# Side chains at the interface of a minibinder and a PTS EIIA domain

The starting design is a helical minibinder of 92 residues that lays its first and third helices against a PTS EIIA type-1 domain-containing protein from Erysipelotrichales.

Target sequence: MFGLQKKKKCDIYSPVKGRKIDIYEVPDPVFSKKMMGEGVGLIFNDDILYSPVDGIVQLVAQTKHAIGFIACNDAEILLHIGLDTVSLAGEGFEVLVCEGDKVKHGTPIIKIDRALMETNNIDLTTPLVITNNDYSVTMENHSEVTTDSIIMTCHKK

Starting binder sequence: SIIKEIMREVRLIAIKAVKESDDDEIIDEIEELFIETQERLIEIYLEIAAEEMGLSPEEIKELRKDLEAIKMDNMFLLLIIKNQQKRENRRR

Predicted complex (target, then binder):
């Protein structure tokens, strides 16, 4: 049986209910110039974010503002929650998963304290990017999203 | 602020240099230089803030915390790119 060859395609779901914006609109040039890879920005009003992929939690940032995933096709996905949120030093983040955990899209991964974010004037625009170079990305056109929405599909080259 | 913009521009240069390198030793040298540069930028700006802008010791303490946090995120983003580039280099 040669079905052990790794998948070439992975669907990436929205981690939030909200609105998808072009990565060029994210107000941080490391994301908007695609230096971290292809992706989207997300605008949302809820307090819980969800896994965008079926895969494994690769990393949780020490300050809890970012979570990385390895998808089923080995794509490396970074969810960077808000901009400049590292300044909170972990305050306002409740991580619901651990590094090494197996997850499916729609698994709750982190809860945020939105009141704290608003008090600190935090921009919660949230980049979601594919950081590996060996993948091509197809964008979905819908701007209104839920956690059941596929927002990108990545293909191993 | 101007200091945050400068720190972010150095981050962009470092990430680009890592992505273009096929030599892991050079990648490590880029990371070391990046960290040193971020640290020097913070200390220079805090000196200016204390001596030229007249910030109090408590304002300097808060500004340091803010700039250190930005350095930490810049280091985090570079680390992701570094590790990914090193994995790609091993495949070749």
């Amino acid at each position: 049986m040669f079905g052990l060859q790794k998948k070439k395609k992975c669907d990436i779901y929205s981690p939030v209910k909200g609105r998808k914006i072009d990565i060029y609109e994210v107000p941080d040039p490391v994301f908007s110039k695609k230096m971290m890879g292809e992706g989207v920005g997300l605008i949302f009003n809820d307090d819980i974010l969800y896994s965008p992929v079926d895969g494994i939690v690769q990393l949780v940032a020490q300050t809890k503002h970012a979570i990385g995933f390895i998808a089923c096709n080995d794509a490396e996905i970074l969810l960077h929650i808000g901009l400049d949120t590292v300044s909170l030093a972990g305050e306002g983040f409740e991580v619901l998963v651990c590094e090494g955990d197996k997850v499916k899209h729609g698994t709750p991964i982190i809860k945020i304290d939105r009141a704290l974010m608003e008090t600190n004037n935090i921009d919660l625009t949230t980049p979601l990017v594919i950081t590996n170079n060996d993948y091509s990305v197809t964008m979905e056109n819908h701007s209104e999203v839920t956690t059941d929405s596929i927002i990108m599909t990545c293909h191993k080259k | 602020s101007i200091i945050k913009e400068i720190m972010r521009e150095v981050r962009l240069i470092a990430i680009k240099a890592v992505k273009e390198s096929d030599d892991d030793e050079i990648i490590d040298e880029i990371e070391e230089l990046f960290i040193e540069t971020q640290e020097r930028l913070i200390e220079i700006y805090l000196e200016i803030a204390a001596e030229e802008m007249g910030l109090s010791p408590e304002e300097i303490k808060e500004l340091r915390k803010d700039l250190e946090a930005i350095k930490m995120d810049n280091m985090f983003l570079l680390l992701i790119i570094k590790n990914q580039q090193k994995r790609e280099n091993r495949r070749r």

All structures and binding effects here are computed estimates, untested by experiment.

On helix 1, binder Arg8 and Arg11 form salt bridges with target Asp84 and Asp28, respectively, while binder Leu12, Ile15, Lys16 and Lys19 gather around target Met35. On helix 3, binder Asp73 hydrogen-bonds to target His65 and His80. Binder Phe76, Leu77, Ile80 and Ile81 cover a largely nonpolar surface, and binder Arg87 and Arg91 pair with target Glu76 and Asp134.

Each mutant is built on the current lead, initially this design, and compared with it. All mutations are in the binder.

## 1. D73M

Q: What's the likely effect of D73M?

A: A large loss in binding is predicted. Binder Asp73 hydrogen-bonds to target His65 and His80, whereas methionine rests against target His80 and Val86 and makes neither bond. Binder Ile80 also loses contact with target Leu78 and Thr131. The histidines appear to need a polar partner, which nonpolar bulk cannot replace.

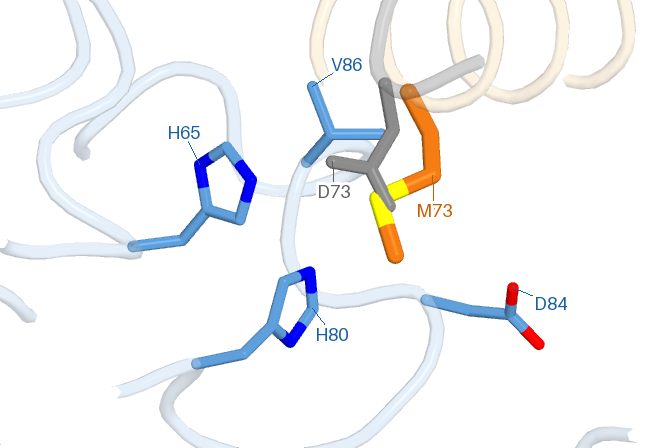
D73M, with the old side chain in gray, the new one in orange, and target His65, His80, Asp84 and Val86 in blue. These views use one predicted model apiece and draw its polar contacts as dashes; a bond that most other predictions lack is treated as absent in the text.

## 2. M72H

Q: What does M72H do to binding?

A: It leaves predicted binding about unchanged. On helix 3, histidine leans against target Val86 as methionine did, suggesting that either side chain can supply this contact. The current lead keeps Met72.

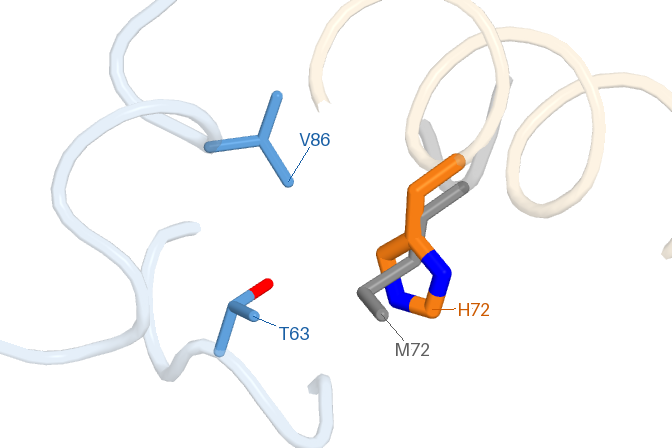
M72H beside target Thr63 and Val86.

## 3. R8L and R87N

Q: Should R8L with R87N be avoided?

A: Yes, predicted binding drops. Binder Arg8 gives up its salt bridge to target Asp84, and binder Arg87 its bridge to target Glu76. Neither shorter, uncharged replacement finds a lasting contact. Lost charge pairing is a plausible cause, though the cost cannot be divided between the two mutations.

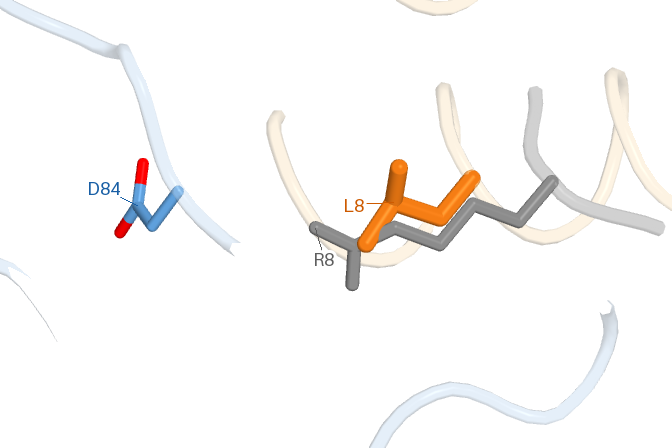
R8L shown with target Asp84.

## 4. I70R and M72Q

Q: How should I70R with M72Q compare with the current lead?

A: Binding is expected to be comparable. On helix 3, binder Ile70 only grazes target Val86, while arginine reaches target Asp84 for a salt bridge. Binder Gln72, however, drops methionine's contact with target Val86. The gain and loss may cancel, or both may matter little. Neither mutation is kept.

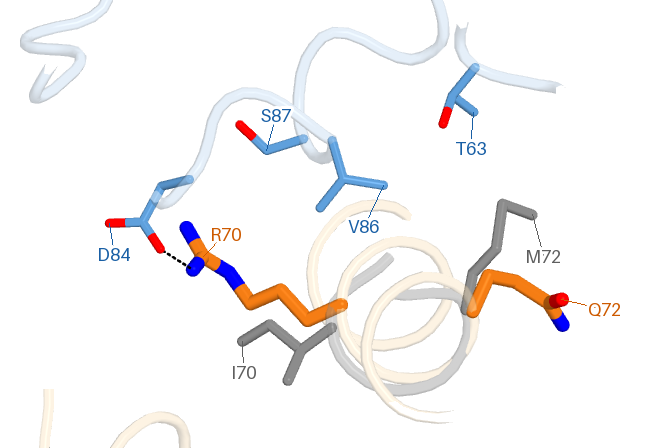
I70R and M72Q near target Thr63, Asp84, Val86 and Ser87.

## 5. D73L

Q: Does D73L cost anything in binding?

A: Yes, the predicted loss is large. Leucine still touches target Val86 but cannot hydrogen-bond to target His65 or His80. Because leucine branches much as aspartate does, and the flexible methionine also fares poorly, the missing carboxylate is the likely explanation. Binder Asp73 stays.

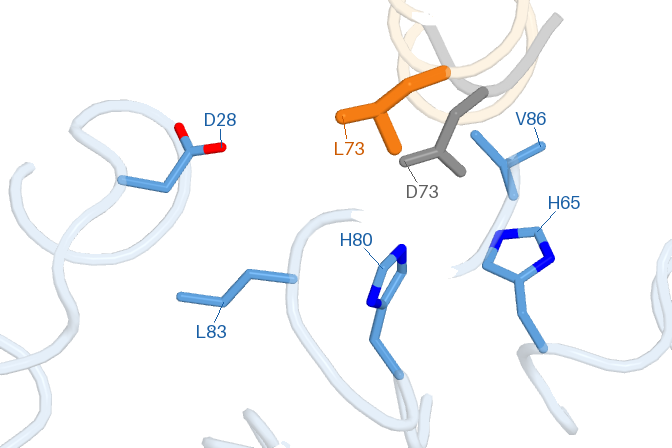
D73L among target Asp28, His65, His80, Leu83 and Val86.

## 6. I81E and E88R

Q: What's the likely effect of I81E with E88R?

A: No real change in binding is predicted. Binder Ile81 sits against target Met36, whereas glutamate merely brushes target Met35. Farther along helix 3, E88R removes a negative charge near target Asp134 but trades a hydrogen bond to target Asn133 for simple contact. Relieved repulsion may offset the lost interactions. The current lead stands.

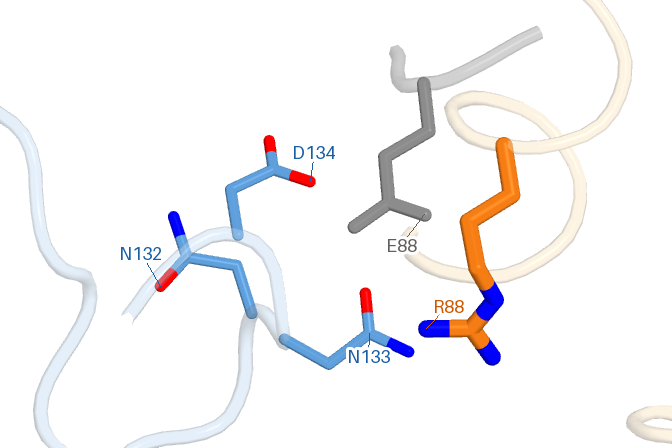
E88R beside target Asn132, Asn133 and Asp134.

## 7. L77K and I81F

Q: What do L77K and I81F together do to binding?

A: They severely impair predicted binding and are dropped. In the current lead, binder Leu77 nestles against target Phe31 and Met36, and binder Ile81 shares the latter. The mutant cannot be placed reliably on the target, so its contacts are unknown. Burying lysine's charge in this greasy patch could be costly, although the bulkier phenylalanine may also contribute.

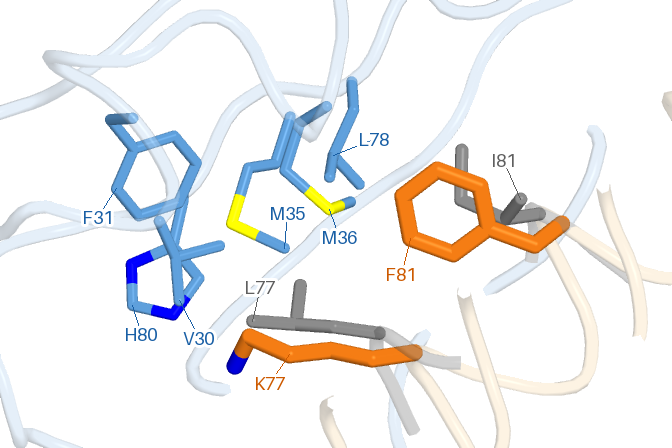
L77K and I81F with target Val30, Phe31, Met35, Met36, Leu78 and His80.

## 8. R8Y and F76V

Q: Should R8Y with F76V be avoided?

A: Yes, predicted binding falls sharply. Binder Phe76 spans target Leu59, Ala61, Ala66 and Leu78, but valine scarcely reaches even Ala61. Binder Tyr8 offers target Asp84 a hydrogen bond in place of a salt bridge. Valine's small size, its poor fit to helices and the lost charge at position 8 could each play a part.

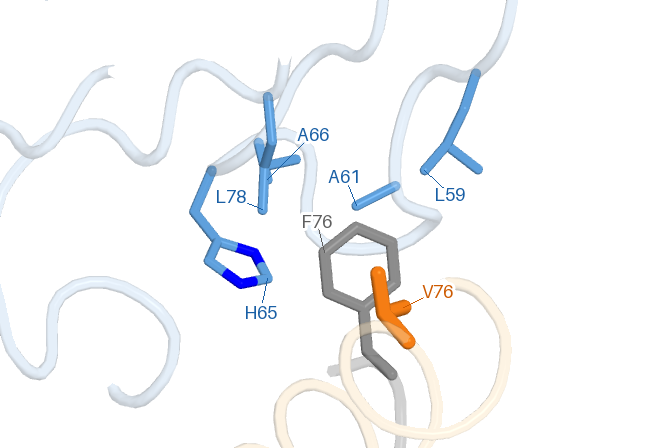
F76V facing target Leu59, Ala61, His65, Ala66 and Leu78.

## 9. I70E

Q: What is the expected outcome of I70E relative to the current lead?

A: Predicted binding improves, and this mutant becomes the current lead. Isoleucine hardly meets target Val86, and glutamate sits near the like-charged target Asp84. Binder Leu12 also shifts from target Val30 to Lys33. These contacts do not explain the gain, since neighboring negative charges would ordinarily repel.

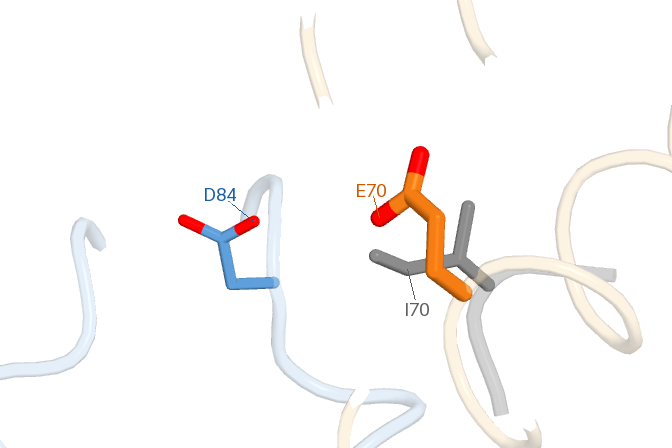
I70E shown with target Asp84.

## 10. R11K

Q: Does R11K cost anything in binding?

A: Yes, modeled binding weakens, so Arg11 stays. Lysine keeps the contact from helix 1 to target Val30 but loses the salt bridge to target Asp28, and binder Lys16 leaves target Met35. Positive charge alone seems insufficient: arginine's longer reach and broad guanidinium group probably suit this aspartate better.

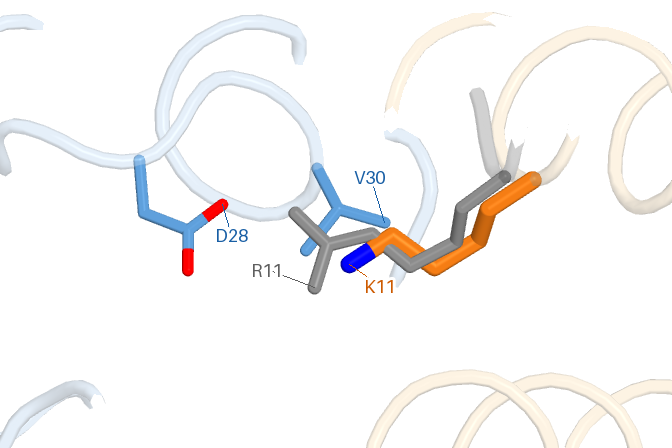
R11K beside target Asp28 and Val30.

## 11. E9L, K19A, F76Y and R87A

Q: What's the likely effect of combining E9L, K19A, F76Y and R87A?

A: A large loss in binding is predicted, and none is kept. Binder Glu9 only skims target Pro29, but the alanines remove binder Lys19's hydrogen bond to the target Met35 backbone and binder Arg87's bridge to target Glu76. Tyrosine adds a hydroxyl where binder Phe76 meets nonpolar side chains. With no dependable model of the complex, the cause remains unresolved.

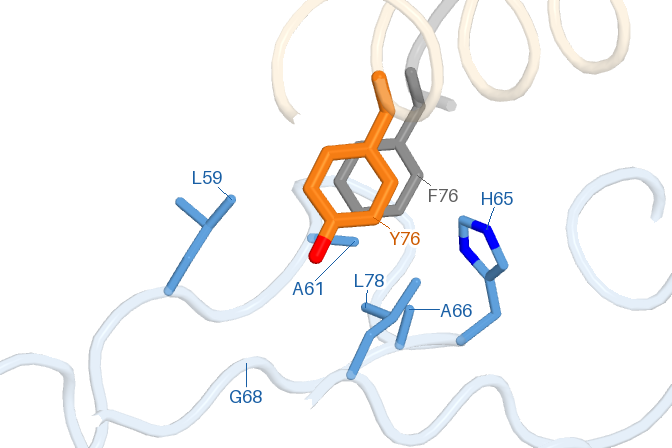
F76Y with target Leu59, Ala61, His65, Ala66, Gly68 and Leu78.

## 12. A69L and R91Y

Q: What do A69L and R91Y together do to binding?

A: They enhance predicted binding, and both join I70E in the current lead. On helix 3, binder Leu69 keeps alanine's contacts with target Val86 and Ser87 and extends to target Ala89. Binder Tyr91 loses the bridge to target Asp134 and finds no stable partner. Added nonpolar contact plausibly helps, but this mutant does not separate the two mutations.

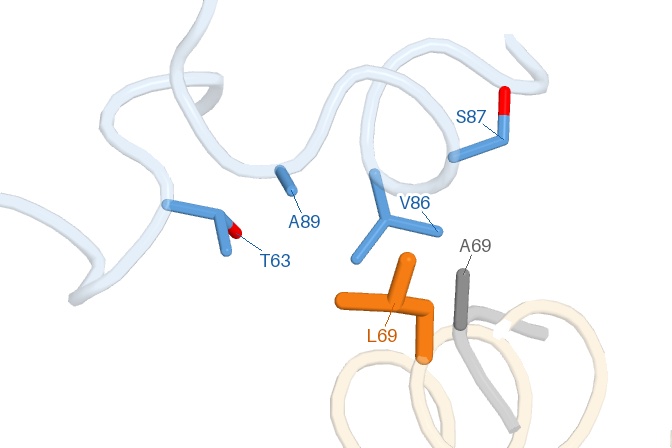
A69L near target Thr63, Val86, Ser87 and Ala89.

## 13. K19W, L69M, I80N and E88S

Q: Should the combination of K19W, L69M, I80N and E88S be avoided?

A: Yes, predicted binding drops steeply. In the current lead, binder Lys19 and Glu88 hydrogen-bond to target Met35 and Asn133, binder Leu69 lies over target Val86, and binder Ile80 meets target Met36, Leu78 and Thr131. Polar asparagine may suit that last site poorly, but the mutant has no trustworthy bound arrangement, and any of the mutations could contribute.

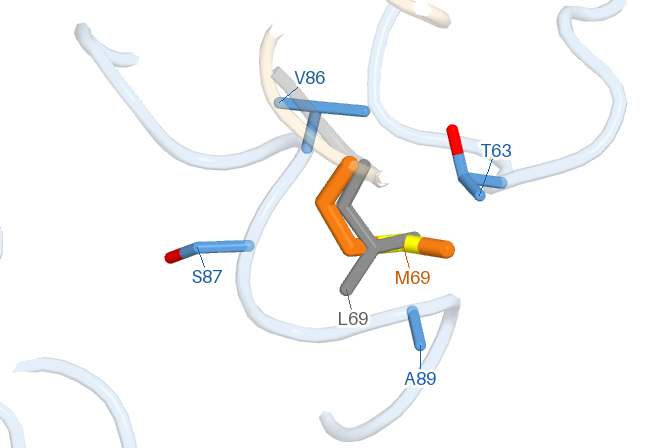
L69M near target Thr63, Val86, Ser87 and Ala89.

## 14. F76L and Y91R

Q: How should F76L with Y91R compare with the current lead?

A: Binding is expected to be similar, so the lead stands. Leucine replaces the ring's broad contact with a light touch on target Ala61 and Ala66, while binder Arg91 restores the salt bridge to target Asp134. Either these changes compensate for each other or neither matters much.

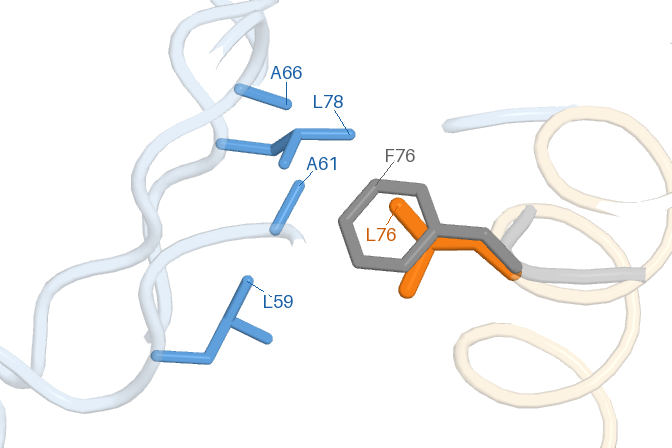
F76L facing target Leu59, Ala61, Ala66 and Leu78.

## 15. E70R and R87K

Q: Does E70R with R87K cost anything in binding?

A: No, predicted binding holds, though the pair is not adopted. Binder Lys87 preserves the bridge to target Glu76, and binder Arg70 turns a like-charge encounter with target Asp84 into a salt bridge. As in mutant 4, that attractive-looking bridge comes with no net gain, so charge pairing seems a poor guide to position 70.

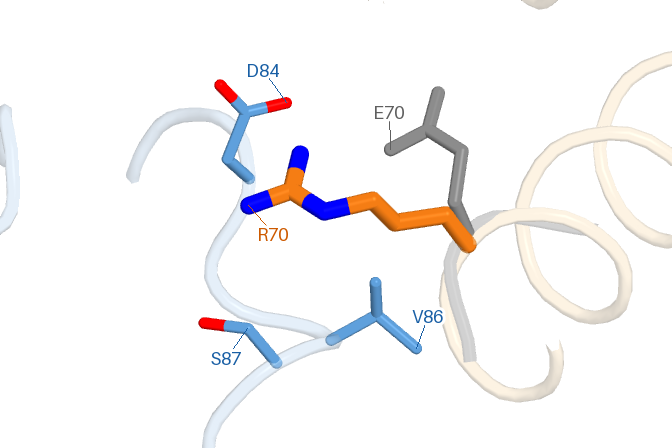
E70R beside target Asp84, Val86 and Ser87.

## 16. F76L

Q: What's the likely effect of F76L alone?

A: No real change in binding is predicted, and the lead stands. Leucine only grazes target Ala61, His65 and Ala66, while binder Ile80 picks up target Leu59, formerly touched by the ring. The aromatic ring thus appears dispensable. Mutant 14 differs only by Arg91 and fares similarly, suggesting that its salt bridge adds little.

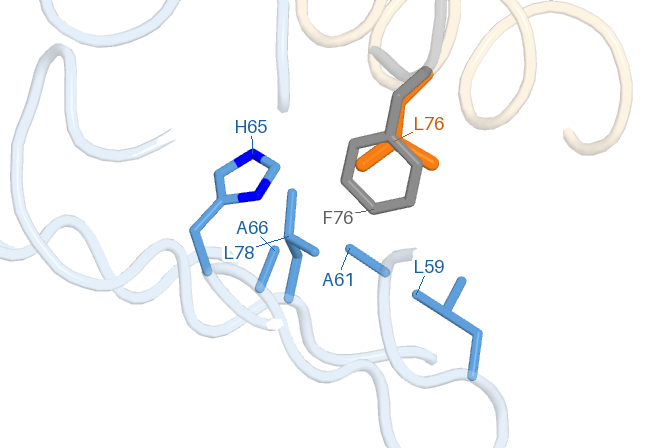
F76L with target Leu59, Ala61, His65, Ala66 and Leu78.

## 17. R40E, F76L, L78F and R87H

Q: What do R40E, F76L, L78F and R87H together do to binding?

A: They enhance predicted binding, and all are carried forward. Binder positions 40, on helix 2, and 78, on helix 3, have no persistent target contact before or after. Binder Leu76 lightly touches the patch phenylalanine covered, and binder His87 loses the bridge to target Glu76. The contacts do not account for the gain; an effect on the binder's own fold is possible, but no single mutation can be credited.

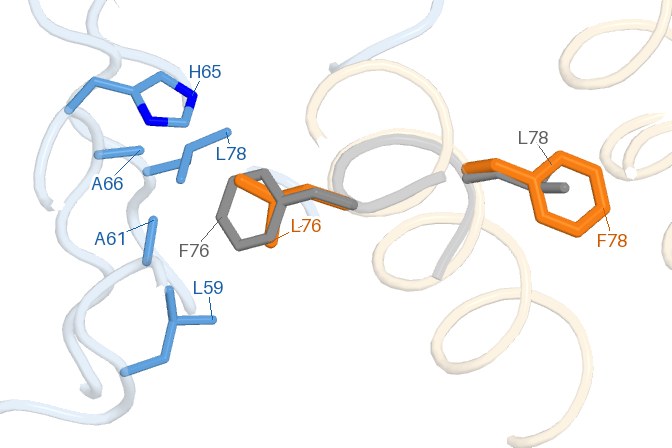
Binder mutations F76L and L78F with target Leu59, Ala61, His65, Ala66 and Leu78.

## What this target wants from a binder

Mutant 17 is the best design overall and is predicted to bind far better than the start. It carries R40E, A69L, I70E, F76L, L78F, R87H and R91Y.

Final binder sequence: SIIKEIMREVRLIAIKAVKESDDDEIIDEIEELFIETQEELIEIYLEIAAEEMGLSPEEIKELRKDLELEKMDNMLLFLIIKNQQKHENRYR

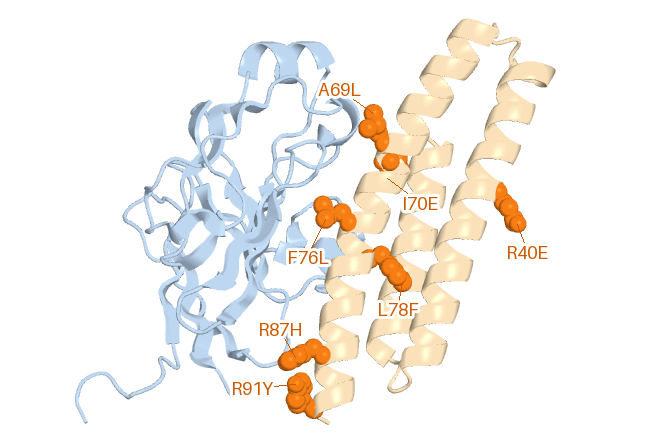
The whole final complex, with the target in pale blue, the binder in pale orange, and side chains that differ from the start as orange spheres.

The predictions most clearly favor two polar anchors, each tested alone: binder Asp73 for target His65 and His80, and binder Arg11 for target Asp28. Combined mutations give less direct support for binder Arg8 opposite target Asp84 and binder Lys19 at the target Met35 backbone.

Around these anchors, the favored designs are nonpolar. Binder Leu12 meets target Pro29, Val30 and Met35; binder Leu77 and Ile80 cover target Phe31, Met36 and Leu78; and binder Leu69 reaches target Val86 and Ala89. Binder position 76 accepts phenylalanine or leucine. At position 70, glutamate is favored over isoleucine, and arginine appears tolerated. Binder positions 72, 81 and 88 allow some variation, and salt bridges from 87 and 91 seem optional.

The predictions argue against nonpolar replacements for binder Asp73 and against lysine at position 11. More tentatively, because these mutations come only in combinations, they disfavor losing binder Arg8, placing valine or tyrosine at 76, and introducing charged or polar side chains at 77 or 80.